The target was a DUF4258 domain-containing protein from Planctomycetota, or possibly a single domain of it.

Target sequence: MIDATIIWDLEDDPEGNVQHLAEHGITVEEAEEVLRDPRSRTGRSRRTGRPQVFGSTSTGKFITVIWEEVLDDPRTIYPVTAYEVPPPQGRKR

Starting binder, a nanobody: QLQLVESGGGLVQAGGSMRLSCAASRNIPSLLLGWHRQAPGKQRELVAKIFQDASEYADSVKGRFTISRDNTKNTVYLQMNSLKVEDTAVYYCAADNPIKDELYWGQGTQVTVSS

A model of the two together, with the target as the first chain:
């Protein structure tokens, strides 16, 4: 579980993170579900070094959420992107 | 592209106040904005940052400096009170677009605090 304040831009901000996630078909609710789920796996993006989390949504997706640490006290994060990824078990055939 | 122009620096006596401004060339609502400073012979250090309405400060300036923003003017400010000689530095405005992974710097403005 990510224990932080999460910042979301206004829904209609064309340059904001809500719209950016929506371009990948990911809602705010789906992203927060994975961020708050204690079973989600955390890691670092190799491309940017940003923290990321992997998890399943109640809507049937397996996603990653990538965020920026914007403030430390209180810990505040800003989701920058999210997208569907293959589940960790992989496919059998 | 984004251009940042700092202003408001100069000479001030210890104990005095000064306000720095950083004008951005376009609308910046989703940017992580900040002030950094570099004193002679030292590395550049973060002074203050603001994201939307939340802000954070280096320990050395807490209670003395205030960062703020005016989105209608595309401007970020640093109000510096109770200035000390140790605050003497070139102050740089920075803007970070986390979604696009872009970082922009201003040219800097000199602040000199005399005793």

The site on the target included strand residues Arg50, Glu68, Val70, Leu71 and Tyr78, and helix residues Asn17 and His20. Its loops supplied Ile7 and the acidic Asp9, Asp13, Glu15, Asp72 and Asp73. Numbering is sequential along each chain and follows no antibody scheme.

All structures and binding changes here were computed, not measured. Each round altered the template, meaning the best design so far, and was compared with it.

The first round put glutamine in place of Ser30 in CDR1 and phenylalanine in place of Lys49 in CDR2. The binder was predicted to hold the target far more loosely. Ser30 had only grazed the target, whereas Lys49 had hydrogen-bonded to the backbone of target Val70, which a phenyl ring cannot do. The variant could not be placed reliably, so neither swap could be singled out.

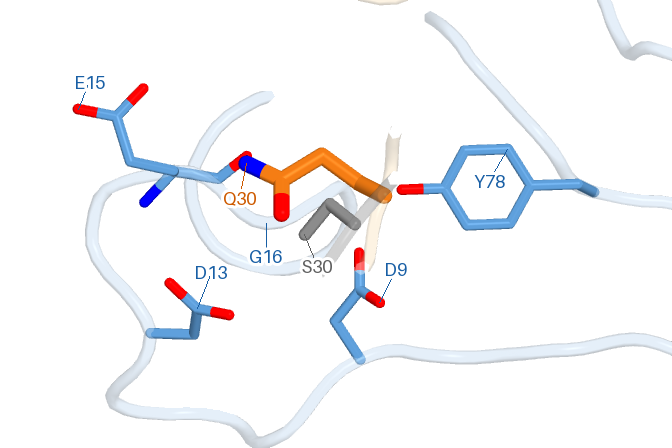
Glutamine in place of Ser30, with the old side chain gray, the new one orange, and target residues including Asp9, Asp13 and Glu15 blue. Dashes in these pictures mark polar contacts in a single prediction; a bond that most other predictions lack is treated as absent in the text.

With glycine in place of Gln52 and serine in place of Glu56, both in CDR2, modelled association was strongly disfavored. Gln52 had lain against target Ile7 and hydrogen-bonded to Asp9, while Glu56 had bonded to the backbone of target Asp72 and Asp73. The shorter residues may have fallen out of reach, though no dependable structure emerged to show it.

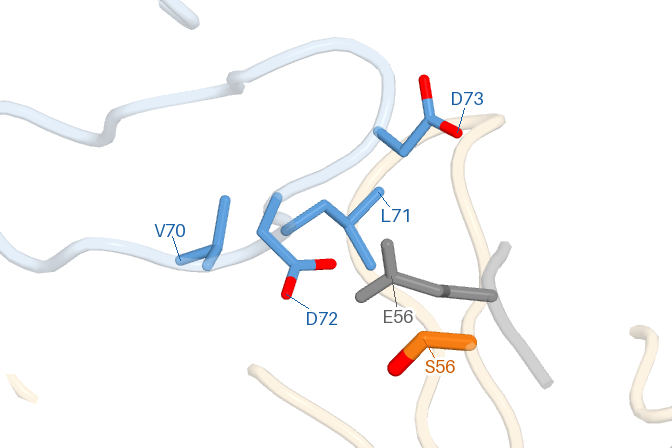
Serine in place of Glu56, near target Leu71, Asp72 and Asp73.

The predicted effect of valine in place of Ala54, in CDR2, was to leave binding about as it was. Valine rested on target Leu71, which alanine had only brushed, and binder Gln52 gained a hydrogen bond to the backbone of target Trp8. These additions brought no clear benefit, and the template stayed.

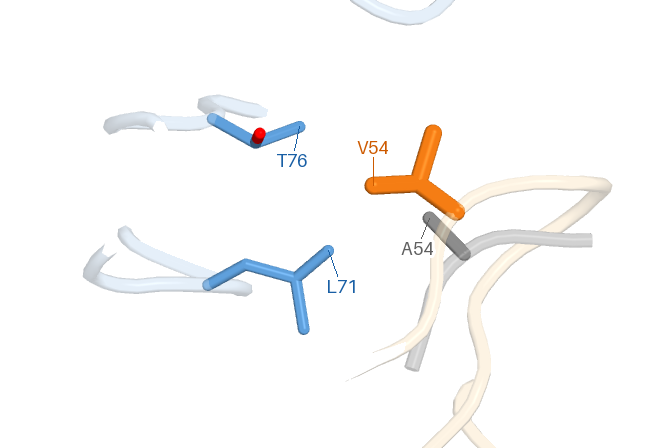
Valine in place of Ala54, beside target Leu71 and Thr76.

The binder next received valine in place of Glu56, and its predicted grip loosened. Valine still touched target Leu71 but had no oxygen on its side chain to accept hydrogen bonds from the backbone of Asp72 and Asp73. Binder Lys49 and Pro98 also lost their bonds to target Val70 and Arg50, respectively, suggesting that position 56 helped seat the wider interface.

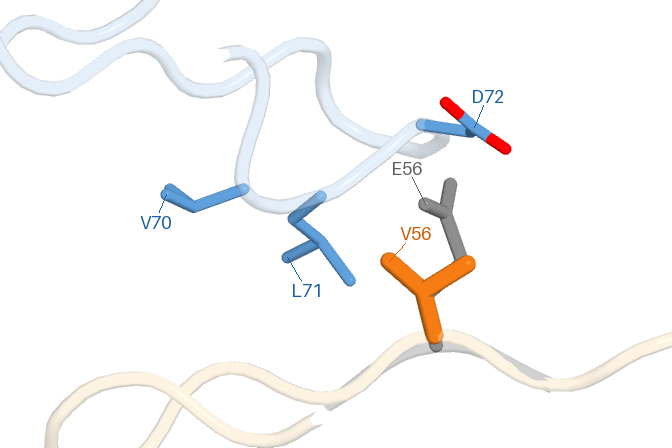
Valine in place of Glu56, near target Val70, Leu71 and Asp72, with the old binder laid onto the new pose.

With aspartate in place of both Leu32 in CDR1 and Glu56, computed binding was far weaker than in the template. No trustworthy pose was obtained. Leu32 had sat at the edge of target Val70, where a charge could be costly to bury, and the shorter acid at 56 might have strained its backbone bonds. This round could not separate the two.

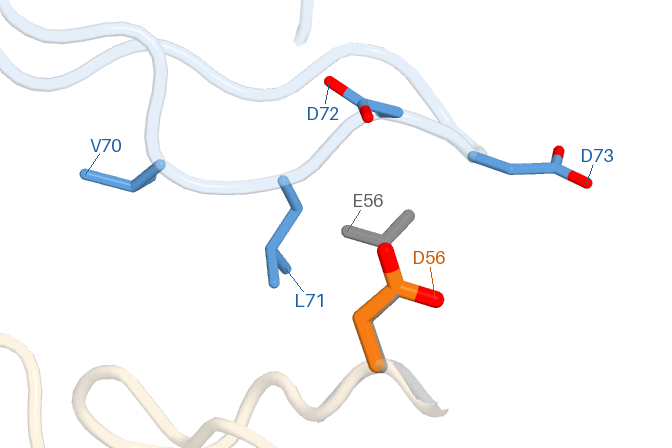
Aspartate in place of Glu56, near target Leu71, Asp72 and Asp73, with the variant laid onto the earlier design's pose.

The complex with isoleucine in place of Ala54 and tyrosine in place of Asp96, in CDR3, was predicted to be tighter. Ile54 reached target Leu71 and Pro74. Asp96 had faced the like charge of target Glu68, whereas tyrosine lay against that residue and hydrogen-bonded to target Arg50. Elsewhere, binder Ser30 gained a bond to target Asp13, and binder Gln52 lost its bond to Asp9. Since valine at 54 had changed little, relief of repulsion was a plausible cause, though it was not isolated. Both swaps entered the template.

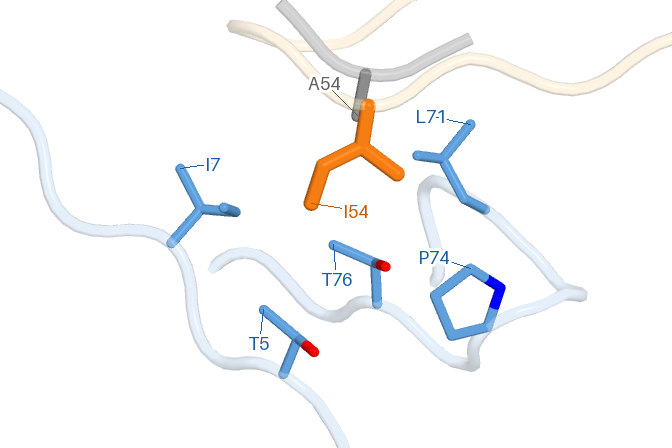
Isoleucine in place of Ala54, among target Thr5, Leu71 and Pro74.

Once it carried methionine in place of Lys49 and isoleucine in place of Glu56, the binder was expected to attach far more loosely. Its position was uncertain, but neither nonpolar side chain could have replaced the old hydrogen bonds to the backbone of target Val70, Asp72 and Asp73.

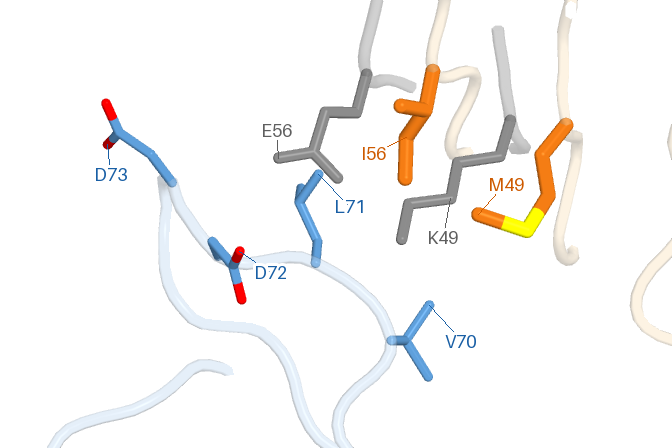
Isoleucine in place of Glu56 and methionine in place of Lys49, along target Val70 to Asp73.

For the binder with phenylalanine in place of Ile99, in CDR3, predicted association was disfavored. Isoleucine had nestled among target Gly16, Asn17, His20 and Tyr78. The ring traded Gly16 for Val80, and although binder Gln52 regained its bond to target Asp9, binder Ser30 and Tyr96 lost theirs to Asp13 and Arg50. The bulkier group may have shifted the binder.

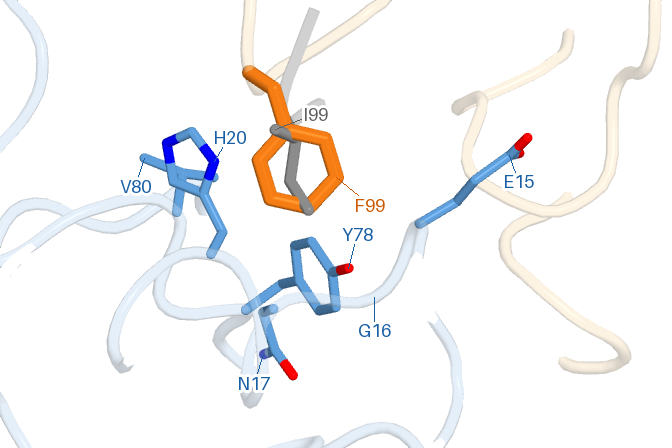
Phenylalanine in place of Ile99, among target Asn17, His20, Tyr78 and Val80.

Arginine in place of Ser30, with aspartate in place of Gln52, left expected binding about the same. Arg30 exchanged serine's hydrogen bonds for salt bridges with target Asp13 and Glu15, and Asp52 stayed against target Ile7. Bringing an acid near this acidic loop may have offset the new bridges. Neither swap was kept.

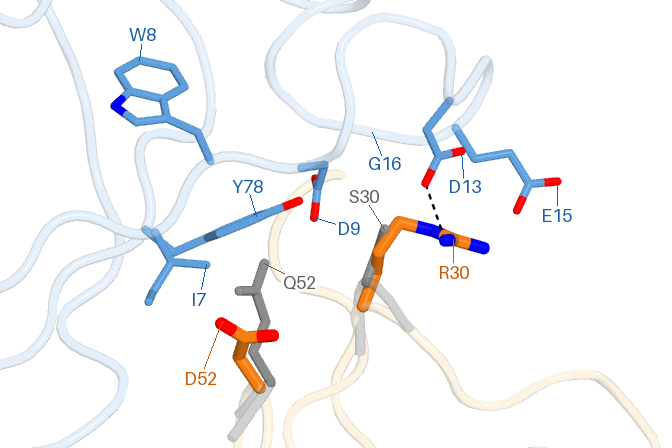
Arginine in place of Ser30 and aspartate in place of Gln52, near target Ile7, Asp9, Asp13 and Glu15.

The binder then took serine in place of Pro29, in CDR1, and its modelled grip tightened greatly. Proline had made no lasting contact, whereas serine hydrogen-bonded to target Asp13, taking over from binder Ser30. A relocated bond hardly explained so large a gain, so perhaps removing proline's constraint also let the loop settle better. This variant became the template.

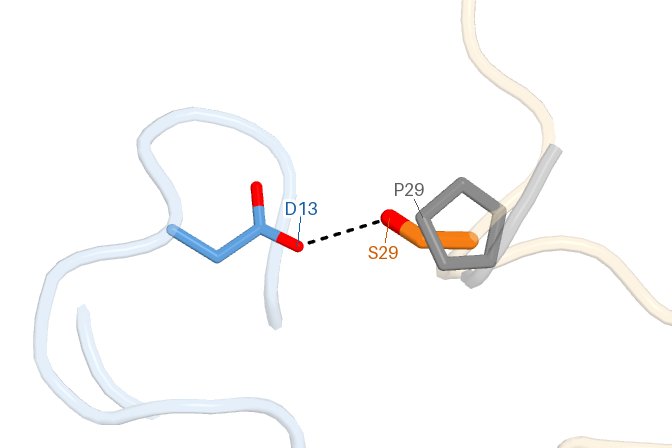
Serine in place of Pro29, beside target Asp13.

In the variant with valine in place of Gln52 and leucine in place of Ile99, predicted binding was far weaker. Valine lost the hydrogen bond to the backbone of target Trp8 and scarcely reached Ile7. Leucine gave up target His20 for Val80, and binder Ser29 let go of target Asp13. Either swap could have contributed.

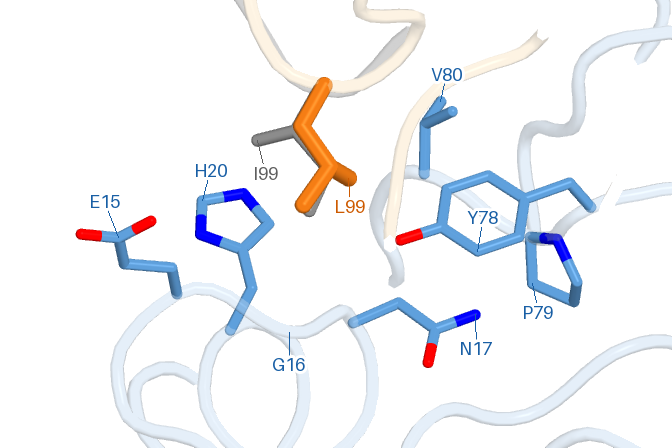
Leucine in place of Ile99, among target Gly16, Asn17, His20, Tyr78 and Val80.

The complex with histidine in place of Glu56 was computed to be less tight than the template's. Histidine kept the backbone bond to target Asp72 but not that to Asp73. A carboxylate apparently suited this stretch of backbone better, despite the negative side chains nearby.

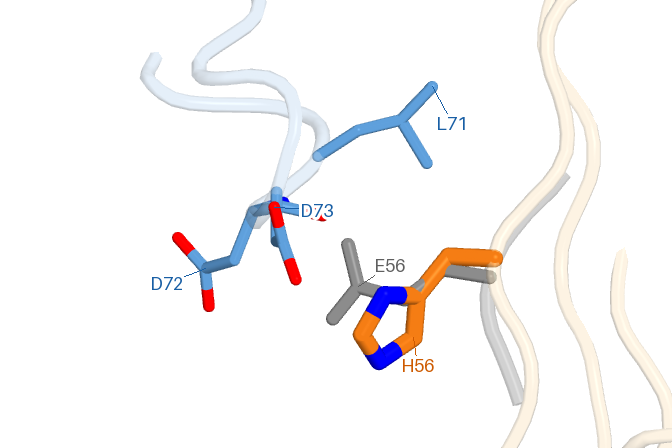
Histidine in place of Glu56, beside target Leu71, Asp72 and Asp73.

Given tyrosine in place of Glu56 and leucine in place of Pro98, in CDR3, the binder was predicted to bind more loosely. Tyr56 lost the backbone bonds to target Asp72 and Asp73. Leu98 added contact with target Val70 and binder Lys100 paired with target Glu15, but binder Tyr96 disengaged from Arg50 and Glu68. The earlier single swaps at 56 made that position a likely contributor.

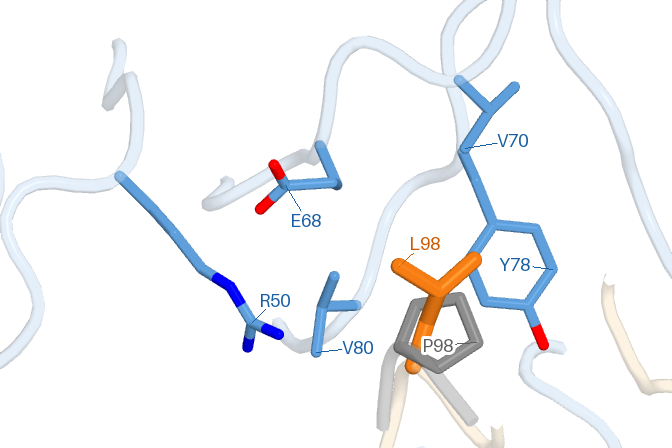
Leucine in place of Pro98, among target Arg50, Glu68, Val70 and Tyr78.

With aspartate in place of Glu56 and valine in place of Pro98, modelled association was favored over the template. Asp56 preserved the backbone bonds to target Asp72 and Asp73 and leaned on Leu71, while Val98 retained proline's contacts. The binder's framework Lys62 gained a salt bridge to target Asp73, as its Asp101 lost one to target Arg50. Neither swap could claim the credit alone, and both were carried forward. In hindsight, Asp32 looked the likelier culprit in the earlier round involving Asp56.

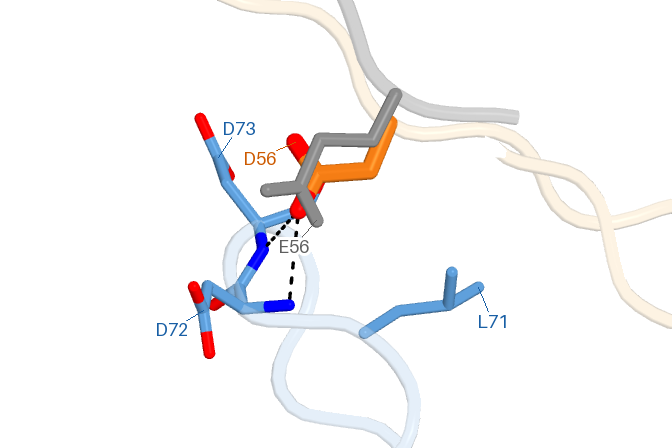
Aspartate in place of Glu56, beside target Leu71, Asp72 and Asp73.

The expected effect of alanine in place of Phe51, in CDR2, was little change in binding. The ring had covered target Ile7, Val70 and Tyr78, whereas alanine touched Ile7 and Leu71, and binder Ser29 lost its bond to target Asp13. The contacts did not explain this tolerance. The template kept Phe51.

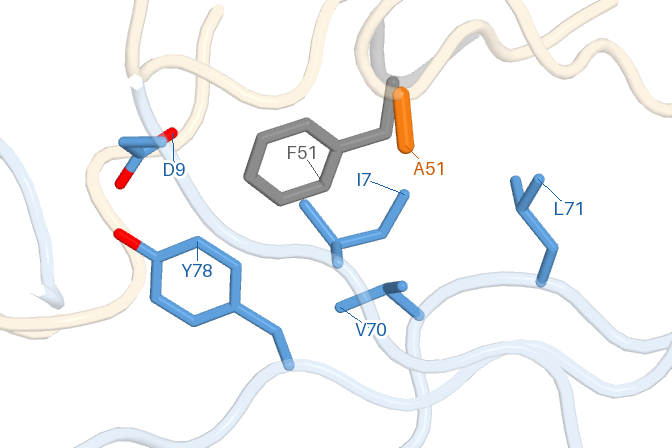
Alanine in place of Phe51, among target Ile7, Val70, Leu71 and Tyr78.

Another round put proline in place of Leu32 and threonine in place of Ser55, in CDR2. The predicted grip loosened sharply. Proline largely withdrew from target Val70, while position 55 remained peripheral. Binder Ser29 lost target Asp13, although binder Asp101 recovered its bridge to target Arg50. Proline may have distorted CDR1, but it was not tested alone.

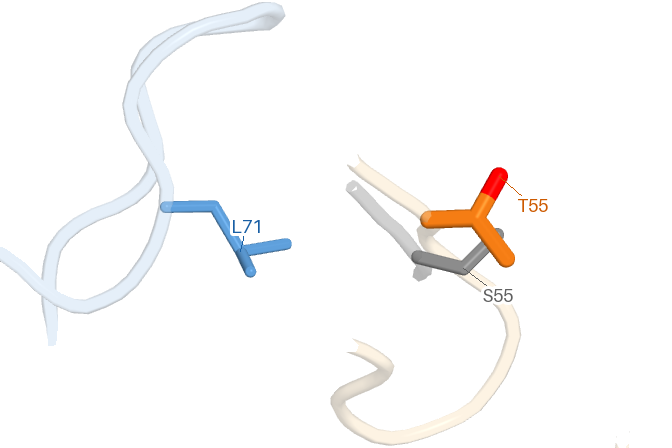
Threonine in place of Ser55, near target Leu71.

With asparagine in place of Lys49, computed binding was about as strong as in the template. Asparagine stayed against target Leu71 without bonding to the backbone of Val70, which suggested that this bond was dispensable here. The swap was not adopted.

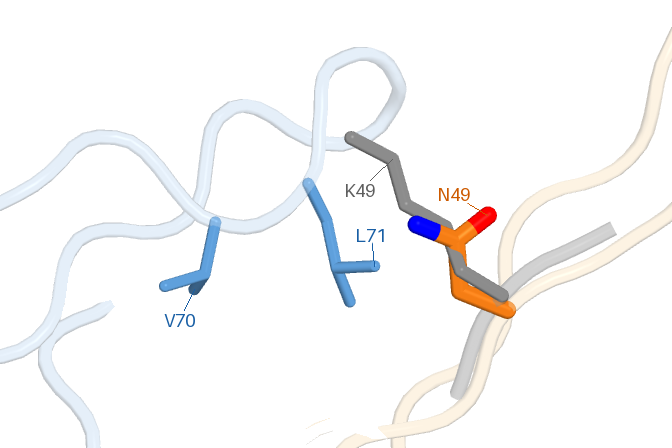
Asparagine in place of Lys49, beside target Val70 and Leu71.

The best design of the series therefore carried Ser29, Ile54, Asp56, Tyr96 and Val98. It was predicted to bind far better than the start, with a confidently modelled interface.

Final sequence: QLQLVESGGGLVQAGGSMRLSCAASRNISSLLLGWHRQAPGKQRELVAKIFQDISDYADSVKGRFTISRDNTKNTVYLQMNSLKVEDTAVYYCAAYNVIKDELYWGQGTQVTVSS

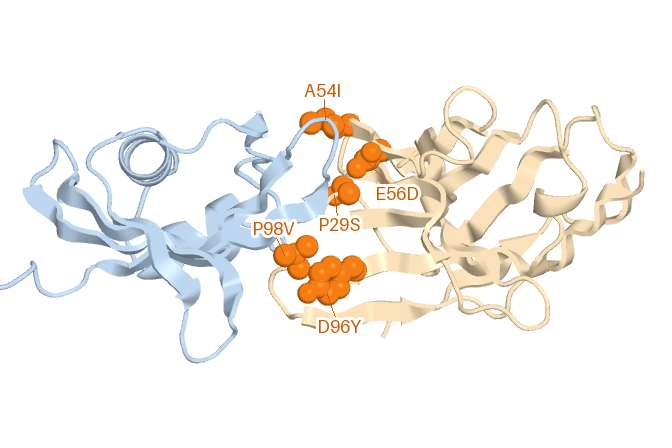
The whole final complex, with the target pale blue, the binder pale orange and the side chains that differ from the start as orange spheres.

Taken together, the predictions favored serine over proline at binder position 29, within hydrogen-bonding reach of target Asp13. In CDR2 they favored a carboxylate at 56 to engage the backbone of target Asp72 and Asp73, accompanied in the best design by nonpolar Ile54 against target Leu71 and Pro74. In CDR3 they favored a combination of neutral tyrosine at 96 near target Arg50 and Glu68, a compact nonpolar residue at 98, and isoleucine at 99 against target His20 and Tyr78. Binder positions 49 and 51 were more forgiving, accepting asparagine and alanine respectively.

The predictions argued against removing the acid at 56 or placing phenylalanine at 99. Less certainly, because the evidence came from paired swaps, they also disfavored an acid at 96, aspartate or proline at 32, and glycine or valine at 52.